The surface that the nanobody covered on its target, a YdhG-like domain-containing protein from Actinomycetes, ran across several strands, their adjoining loops and part of a helix.

The target sequence was: MWETARMVGMDAVQEYIDAIPPEHRFLFDRVSGLILESFPGASPVLSYGMPTYRVGKRKLHVGAWQHGISLYGWGKDRDGGFTSRHPELVTGKATIRLRSKDVGVTDAELRELIRATLKA

The starting nanobody was: EVQLVESGGGLVQAGGSLRLSCAASGFTFSDYSMGWYRQAPGKQRVVVASIIGFGDTDYSNSVKGRFTISRDNAKNTVYLQMNSLKPEDTAVYYCAKRFFAPGPDDTSGVSYWGQGTQVTVSS

Backbone model:
């Protein structure tokens, strides 16, 4: 019983995921699934307060915000052209914000962003 | 083990300034979003400002242009600089550790609250 209680209490990334509001959880799982489809060994850890997927020295941070899912860690020269095609999804200095009610991007576009960000 | 300790509150005249500080311990500070919230007497606790580890900030409409949130990851401290204070800014101000990136008016993303510091703005 002690090992089970200890393991449950120490999984901070799973605590985060379990706390995502249900209306955004589907979009989170979609993005997470596409990352792990391309990079099966990139299990997330908690970093900067959100799930962070690592491939070598490359990182992609995937977090919840009030209306959906946000992406950090991409760069303009390593985003597969995503932010040039979707400038309306970029906020702040370097945030892509997806809205659960109207995501507006395809799985193919998300795969291209993910691969361009995380590919060495 | 998580502790958030607010300081810097007090009594100030309208038009004045205060700087709130929140000392954090018990977690890897740079890995988390932080927020300032306030609760006026008889009202619900509402977001004032938030900041993520990458430095992006967000503010409620009532404080934009007057308040500035910042963080010092070397000191494990988040700050709220409050300028041009108004009587309606009177509240208990709370530091908060957040699960989620900034967004308007959402306390459901808070994983830990500080004890609060009183700010009173006299007319």
């Amino acid at each position: 019983m002690w090992e089970t209680a200890r393991m449950v209490g120490m999984d901070a990334v799973q605590e985060y995921i379990d706390a995502i509001p249900p209306e955004h959880r589907f979009l989170f799982d979609r993005v997470s699934g596409l990352i792990l489809e391309s990079f099966p060994g990139a299990s997330p850890v908690l970093s900067y307060g959100m799930p962070t997927y690592r491939v070598g020295k490359r990182k992609l941070h995937v977090g919840a915000w009030q209306h959906g899912i946000s992406l950090y860690g991409w760069g303009k020269d390593r985003d597969g052209g995503f932010t040039s095609r979707h400038p309306e999804l970029v906020t702040g200095k370097a945030t892509i914000r997806l809205r659960s009610k109207d995501v507006g991007v395809t799985d193919a576009e998300l795969r291209e962003l993910i691969r361009a960000t995380l590919k060495a | 083990e998580v502790q958030l300790v607010e300081s810097g509150g007090g009594l100030v005249q309208a038009g004045g300034s205060l700087r709130l500080s929140c000392a954090a311990s018990g977690f890897t500070f740079s890995d988390y979003s932080m927020g300032w919230y306030r609760q006026a007497p008889g009202k619900q606790r509402v977001v004032v400002a938030s900041i993520i580890g990458f430095g992006d900030t967000d503010y409620s409409n009532s404080v934009k242009g007057r308040f500035t949130i910042s963080r010092d990851n070397a000191k494990n401290t988040v700050y709220l600089q409050m300028n041009s204070l108004k009587p309606e800014d009177t509240a208990v101000y709370y530091c908060a550790k957040r699960f989620f990136a900034p967004g308007p008016d959402d306390t459901s993303g808070v994983s830990y609250w500080g004890q609060g510091t009183q700010v009173t703005v006299s007319s």

Residues are numbered sequentially along each chain, not by an antibody scheme. Every structure, and every verdict on whether binding rose, fell or held, came from computation rather than measurement. Each trial was compared with the parent sequence, the best design up to that point.

The first trial was p.Pro102Gln, in the binder's CDR3 loop. The starting design had no reliable pose, so the proline's contacts were unknown. The model rated the variant less likely to bind. It too lacked a dependable pose, leaving no contacts to explain the decline.

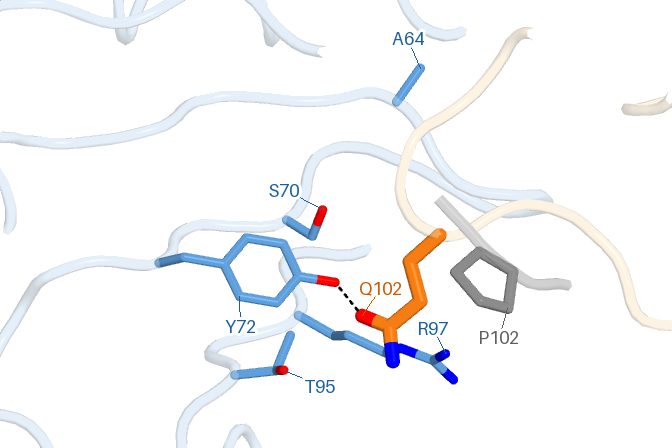
Binder substitution p.Pro102Gln, with the old side chain gray, the new one orange, and target residues including Ala64, Tyr72 and Arg97 blue. In every panel, a dashed line is a polar contact in that particular model; some don't hold up in repeat predictions, and the text doesn't count them.

In CDR2, p.Asp56Lys reversed the charge of an aspartate whose partners were likewise unknown. Predicted binding became less likely. The pose stayed uncertain, so a preference for negative charge here was only a guess.

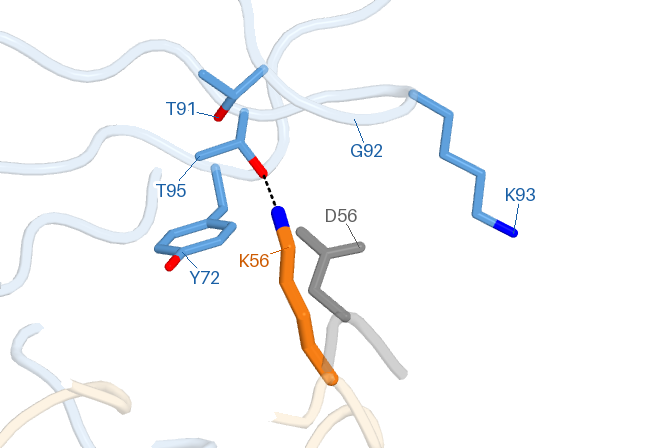
Binder p.Asp56Lys near target Tyr72, Lys93 and Thr95.

With p.Pro104Thr, a CDR3 proline with no assignable contacts became a small polar residue. The modelled chance of binding was about the same. No trustworthy pose emerged, and the parent sequence was retained.

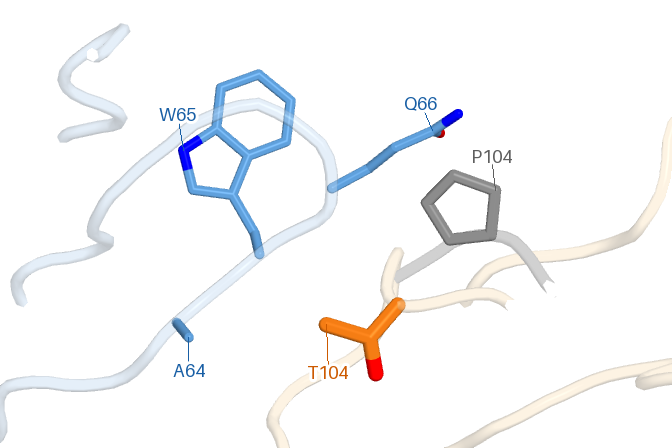
Binder p.Pro104Thr, superposed, beside target Ala64, Trp65 and Gln66.

The substitution p.Asp56Gly removed the side chain of the still unplaced CDR2 aspartate. By the model, this design was less likely to bind. Its pose was unresolved, but setbacks with both glycine and lysine suggested that the aspartate itself was useful.

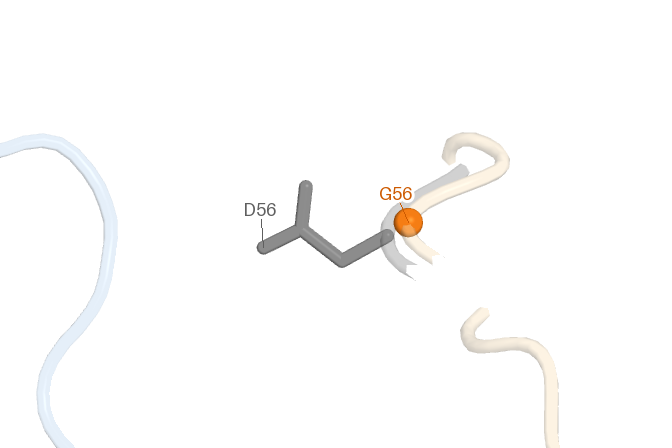
Binder p.Asp56Gly, superposed, with no target residue near enough to draw.

Next, p.Ser111Asp put a negative charge late in CDR3, replacing a serine of unknown contacts. The variant was far more likely to bind, by the model, and became the parent sequence. The nanobody now had a credible pose, yet Asp111 made no consistent contact with the target. The effect may have been indirect, perhaps through the shape of CDR3.

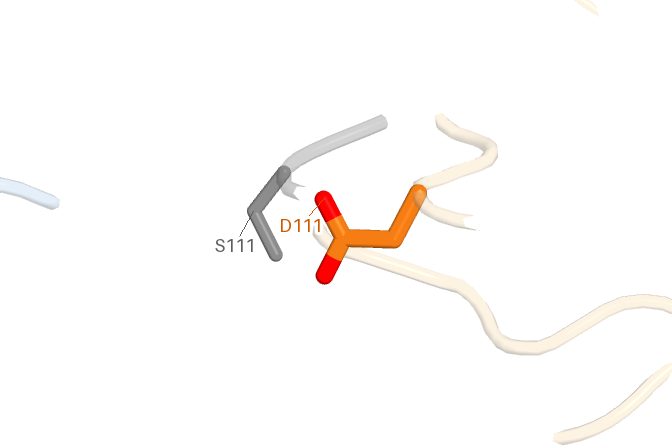
Binder p.Ser111Asp, with no target residue near enough to draw.

In CDR1, p.Asp31Met replaced an aspartate whose backbone hydrogen-bonded to that of target Gly49. The model judged binding far less likely and could no longer place the nanobody reliably. Methionine has the same backbone groups, so the short acidic side chain may have helped position the loop.

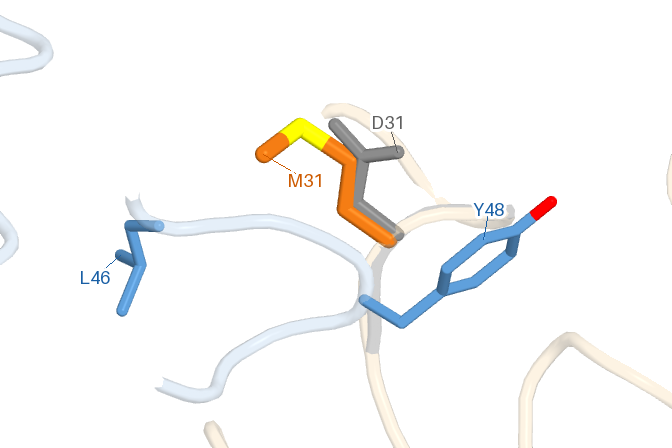
Binder p.Asp31Met, superposed, beside target Leu46 and Tyr48.

The substitution p.Pro102Ile altered a CDR3 proline whose backbone accepted a hydrogen bond from target Arg97. The computed likelihood of binding fell sharply, and the pose became uncertain. Since glutamine had also done worse, proline's ring probably held the backbone in a useful shape.

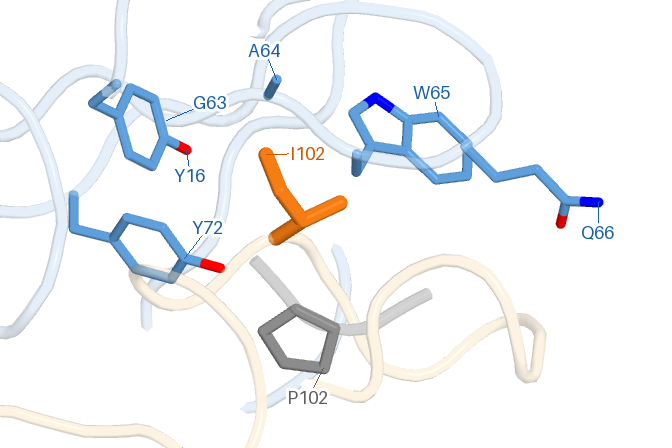
Binder p.Pro102Ile, superposed, near target Ala64, Trp65 and Tyr72.

Next door, p.Ala101Leu enlarged an alanine that shared a backbone hydrogen bond with target Ala64. Binding was predicted to be far more likely, and the substitution was carried forward. Leu101 kept that bond and nestled against target Met50, Gly63, Ala64, Trp65 and Tyr72. Elsewhere, binder Asp31 settled against target Tyr48, while binder Asp56 and Pro104 lost their packing against target Lys93 and Trp65, respectively, and binder Asp58 lost its salt bridge to target Arg97. The gain could have reflected either added nonpolar contact or this wider rearrangement.

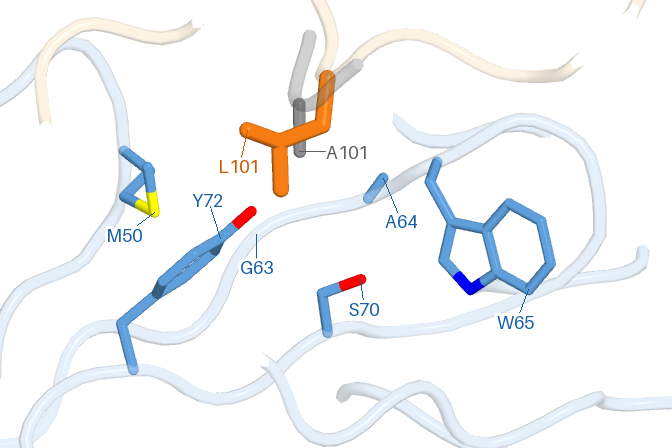
Binder p.Ala101Leu among target Met50, Ala64, Trp65 and Tyr72.

With p.Asp31Asn, the CDR1 aspartate now resting on target Tyr48 became its neutral counterpart. The model found this variant far less likely to bind. Asn31 made a backbone hydrogen bond with target Gly49 in place of the Tyr48 contact. Together with the methionine result, this suggested that the carboxylate mattered, although no salt bridge accounted for it.

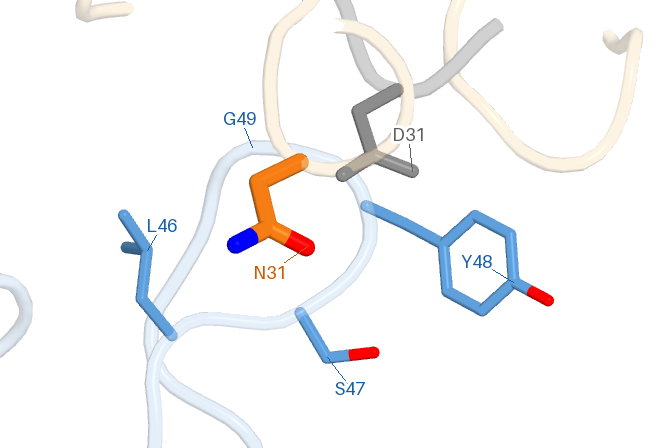
Binder p.Asp31Asn beside target Tyr48 and Gly49.

In CDR2, p.Asp56Ser shortened an aspartate that by now hydrogen-bonded to target Thr95. Predicted binding became much less likely, with no dependable pose. Lysine, glycine and serine had all fallen short, so this target loop plausibly suited a carboxylate able to accept several hydrogen bonds.

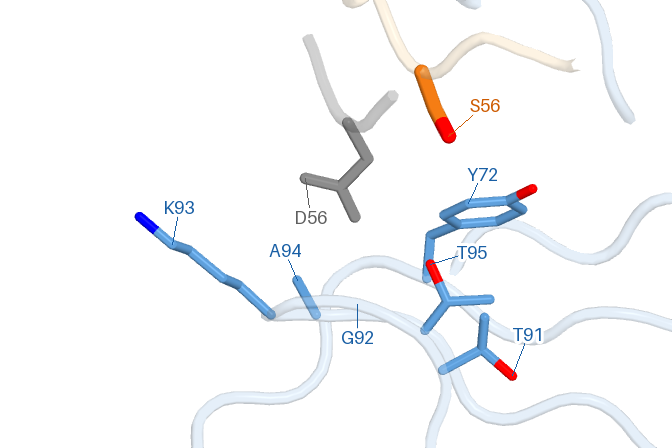
Binder p.Asp56Ser near target Gly92, Lys93, Ala94 and Thr95.

The substitution p.Pro104Asn changed a CDR3 proline that only grazed target Trp65 and Gln66. By the model, the chance of binding dropped steeply. The Asn104 backbone hydrogen-bonded to target Gln66, but binder Asp31 and Tyr32 lost their packing against target Tyr48 and Gly49. Proline may have steadied the overall fit, a role that would have been hidden when threonine was tried in a design without a settled pose.

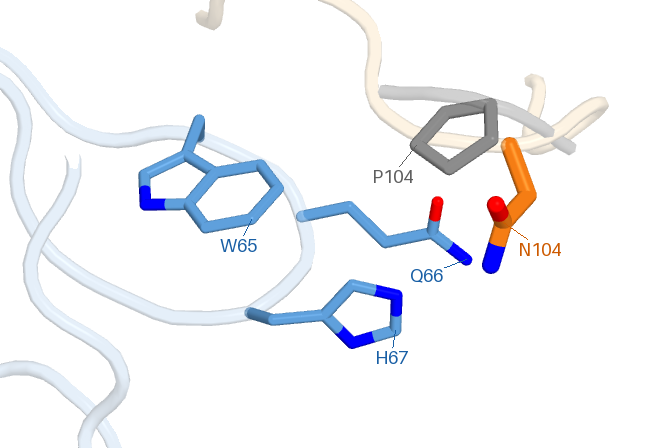
Binder p.Pro104Asn beside target Trp65, Gln66 and His67.

One residue along, p.Asp105Ser replaced an aspartate whose backbone hydrogen-bonded to target Gln66. This design came out far less likely to bind in the model and could not be placed with confidence. A backbone bond alone did not explain that; the side chain perhaps helped organize CDR3.

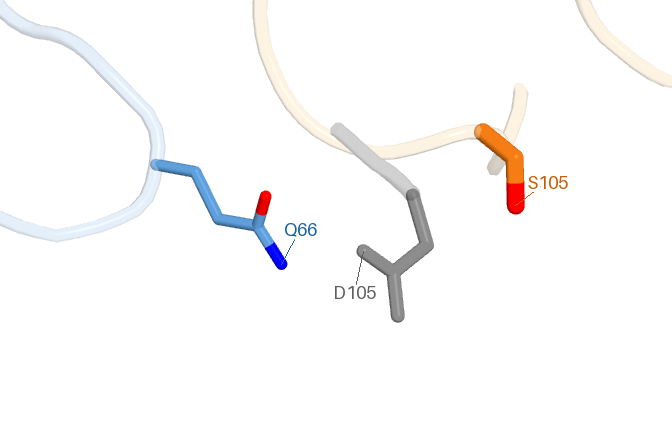
Binder p.Asp105Ser beside target Gln66.

In CDR2, p.Gly53Pro put a rigid ring in place of a glycine that brushed target Tyr48. The model rated the variant more likely to bind, making it the new parent sequence. Pro53 lay against Tyr48, and binder Asp105 gained a further hydrogen bond to target Gln66. Proline rings sit well on aromatic faces, and a stiffer loop may also have helped.

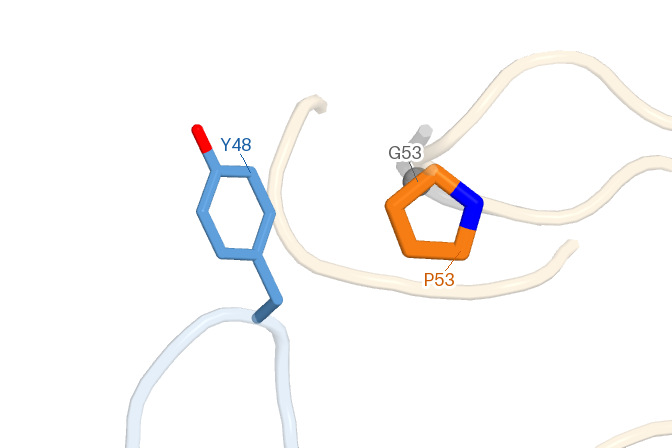
Binder p.Gly53Pro beside target Tyr48.

The reversion p.Leu101Ala trimmed the CDR3 leucine that touched target Met50, Gly63, Ala64, Trp65 and Tyr72. The result was about as likely to bind, by the model, and the parent sequence kept leucine. Ala101 retained the backbone bond to Ala64 and touched Trp65. Leucine's bulk thus seemed dispensable here, possibly because Pro53 now supported the fit.

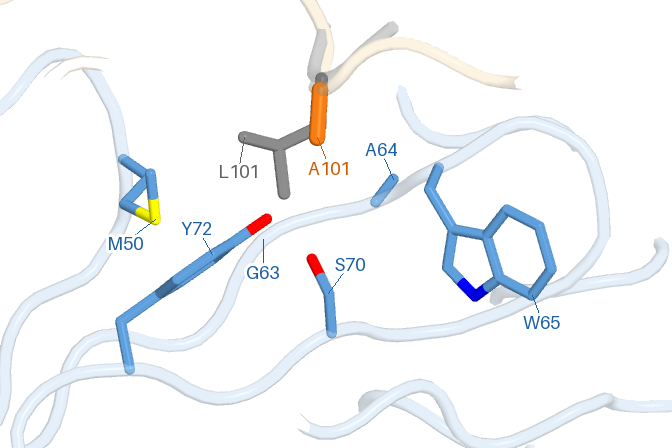
Binder p.Leu101Ala among target Met50, Ala64, Trp65 and Tyr72.

With p.Ser30Gly, CDR1 lost the side chain of a serine in glancing contact with target Tyr48. The predicted likelihood of binding hardly moved, and serine stayed. Gly30 made similarly faint contact, as might be expected at the rim of an interface.

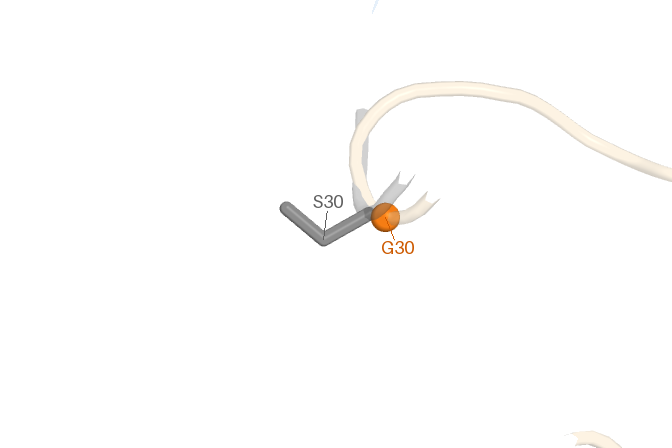
Binder p.Ser30Gly, with no target residue near enough to draw.

In CDR3, p.Phe100Glu exchanged a phenylalanine lying against target Tyr16, Ala19, Ile20, Pro21 and Ala64 for an acid. Binding was far less likely, by the model, and no reliable pose remained. This largely nonpolar patch probably offered little to repay stripping water from a charged group.

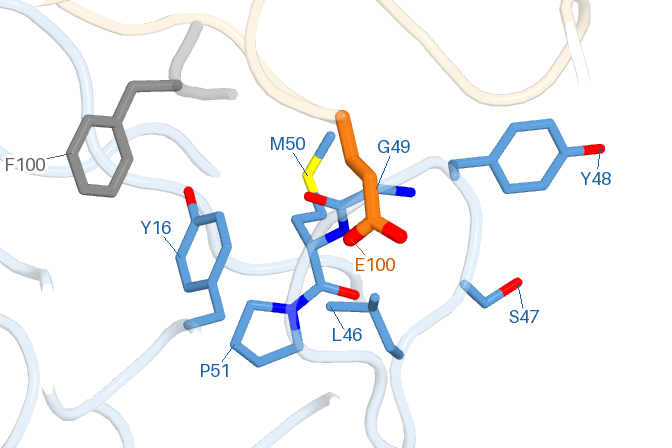
Binder p.Phe100Glu, superposed, near target Tyr16, Tyr48 and Met50.

The substitution p.Pro53Leu replaced the CDR2 proline resting on target Tyr48 with a larger nonpolar residue. The modelled chance of binding fell a long way. Leu53 still met Tyr48, but binder Phe54 lost its packing against target His61. Since glycine had also trailed proline, a compact, rigid residue seemed best suited to meeting Tyr48 without disturbing its neighbour.

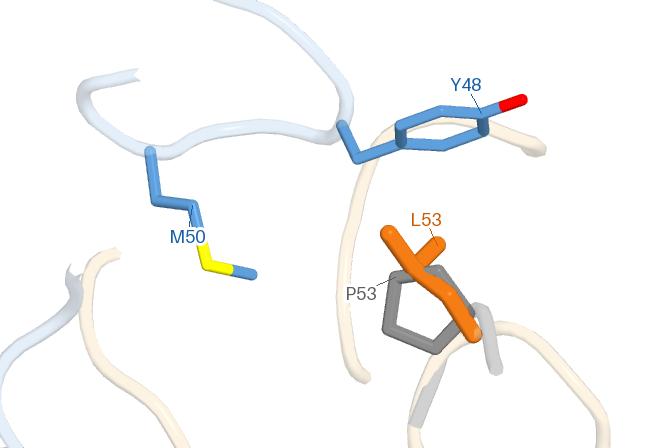
Binder p.Pro53Leu beside target Tyr48 and Met50.

Also in CDR2, p.Ile52Asp introduced a charge where isoleucine leaned on target Tyr72. The model considered the variant much less likely to bind and gave it no settled pose. A carboxylate was presumably a poor replacement for hydrocarbon against the aromatic ring.

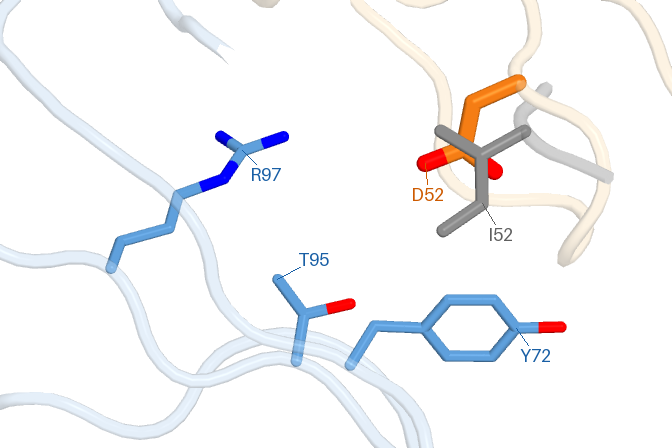
Binder p.Ile52Asp near target Tyr72, Thr95 and Arg97.

The best design overall was p.Gly53Pro + p.Ala101Leu + p.Ser111Asp. It had a confidently predicted interface and was far more likely to bind than the start, by the model.

Its sequence was: EVQLVESGGGLVQAGGSLRLSCAASGFTFSDYSMGWYRQAPGKQRVVVASIIPFGDTDYSNSVKGRFTISRDNAKNTVYLQMNSLKPEDTAVYYCAKRFFLPGPDDTSGVDYWGQGTQVTVSS

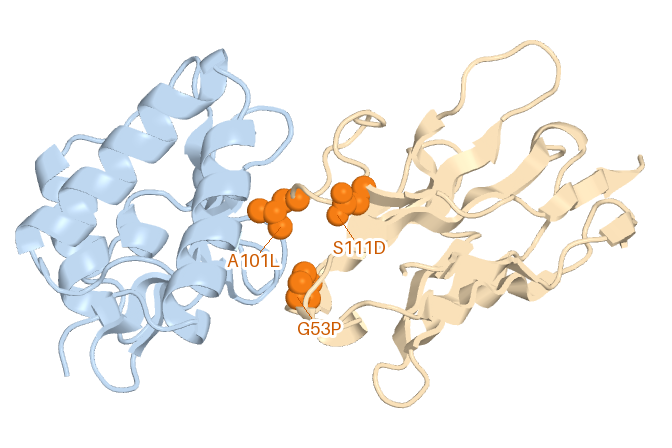
The final complex, with the target pale blue, the binder pale orange and side chains differing from the start as orange spheres.

The predictions favored a binder that met this target's aromatic and nonpolar patches with similar chemistry. In CDR2, that meant Ile52 against target Tyr72, Pro53 against target Tyr48, and Phe54 against both and target His61. In CDR3, Phe99 and Phe100 covered target Tyr16 and Ala19, although Phe99, like Phe54, was never varied. Binder position 101 bonded to the backbone of target Ala64, with leucine or alanine serving about equally once Pro53 was present.

Around this core, the model preferred binder Asp56 for hydrogen bonds to target Thr95 and the backbone of Lys93 and Ala94, Asp31 beside target Tyr48, Asp105 at target Gln66, and Asp111 despite its lack of steady contact. It also favored keeping binder Pro102 and Pro104, probably for loop shape. The changes to avoid, by these predictions, were acids at binder positions 52 and 100, leucine at 53, and replacement of the interface aspartates or prolines, even those that touched the target only lightly.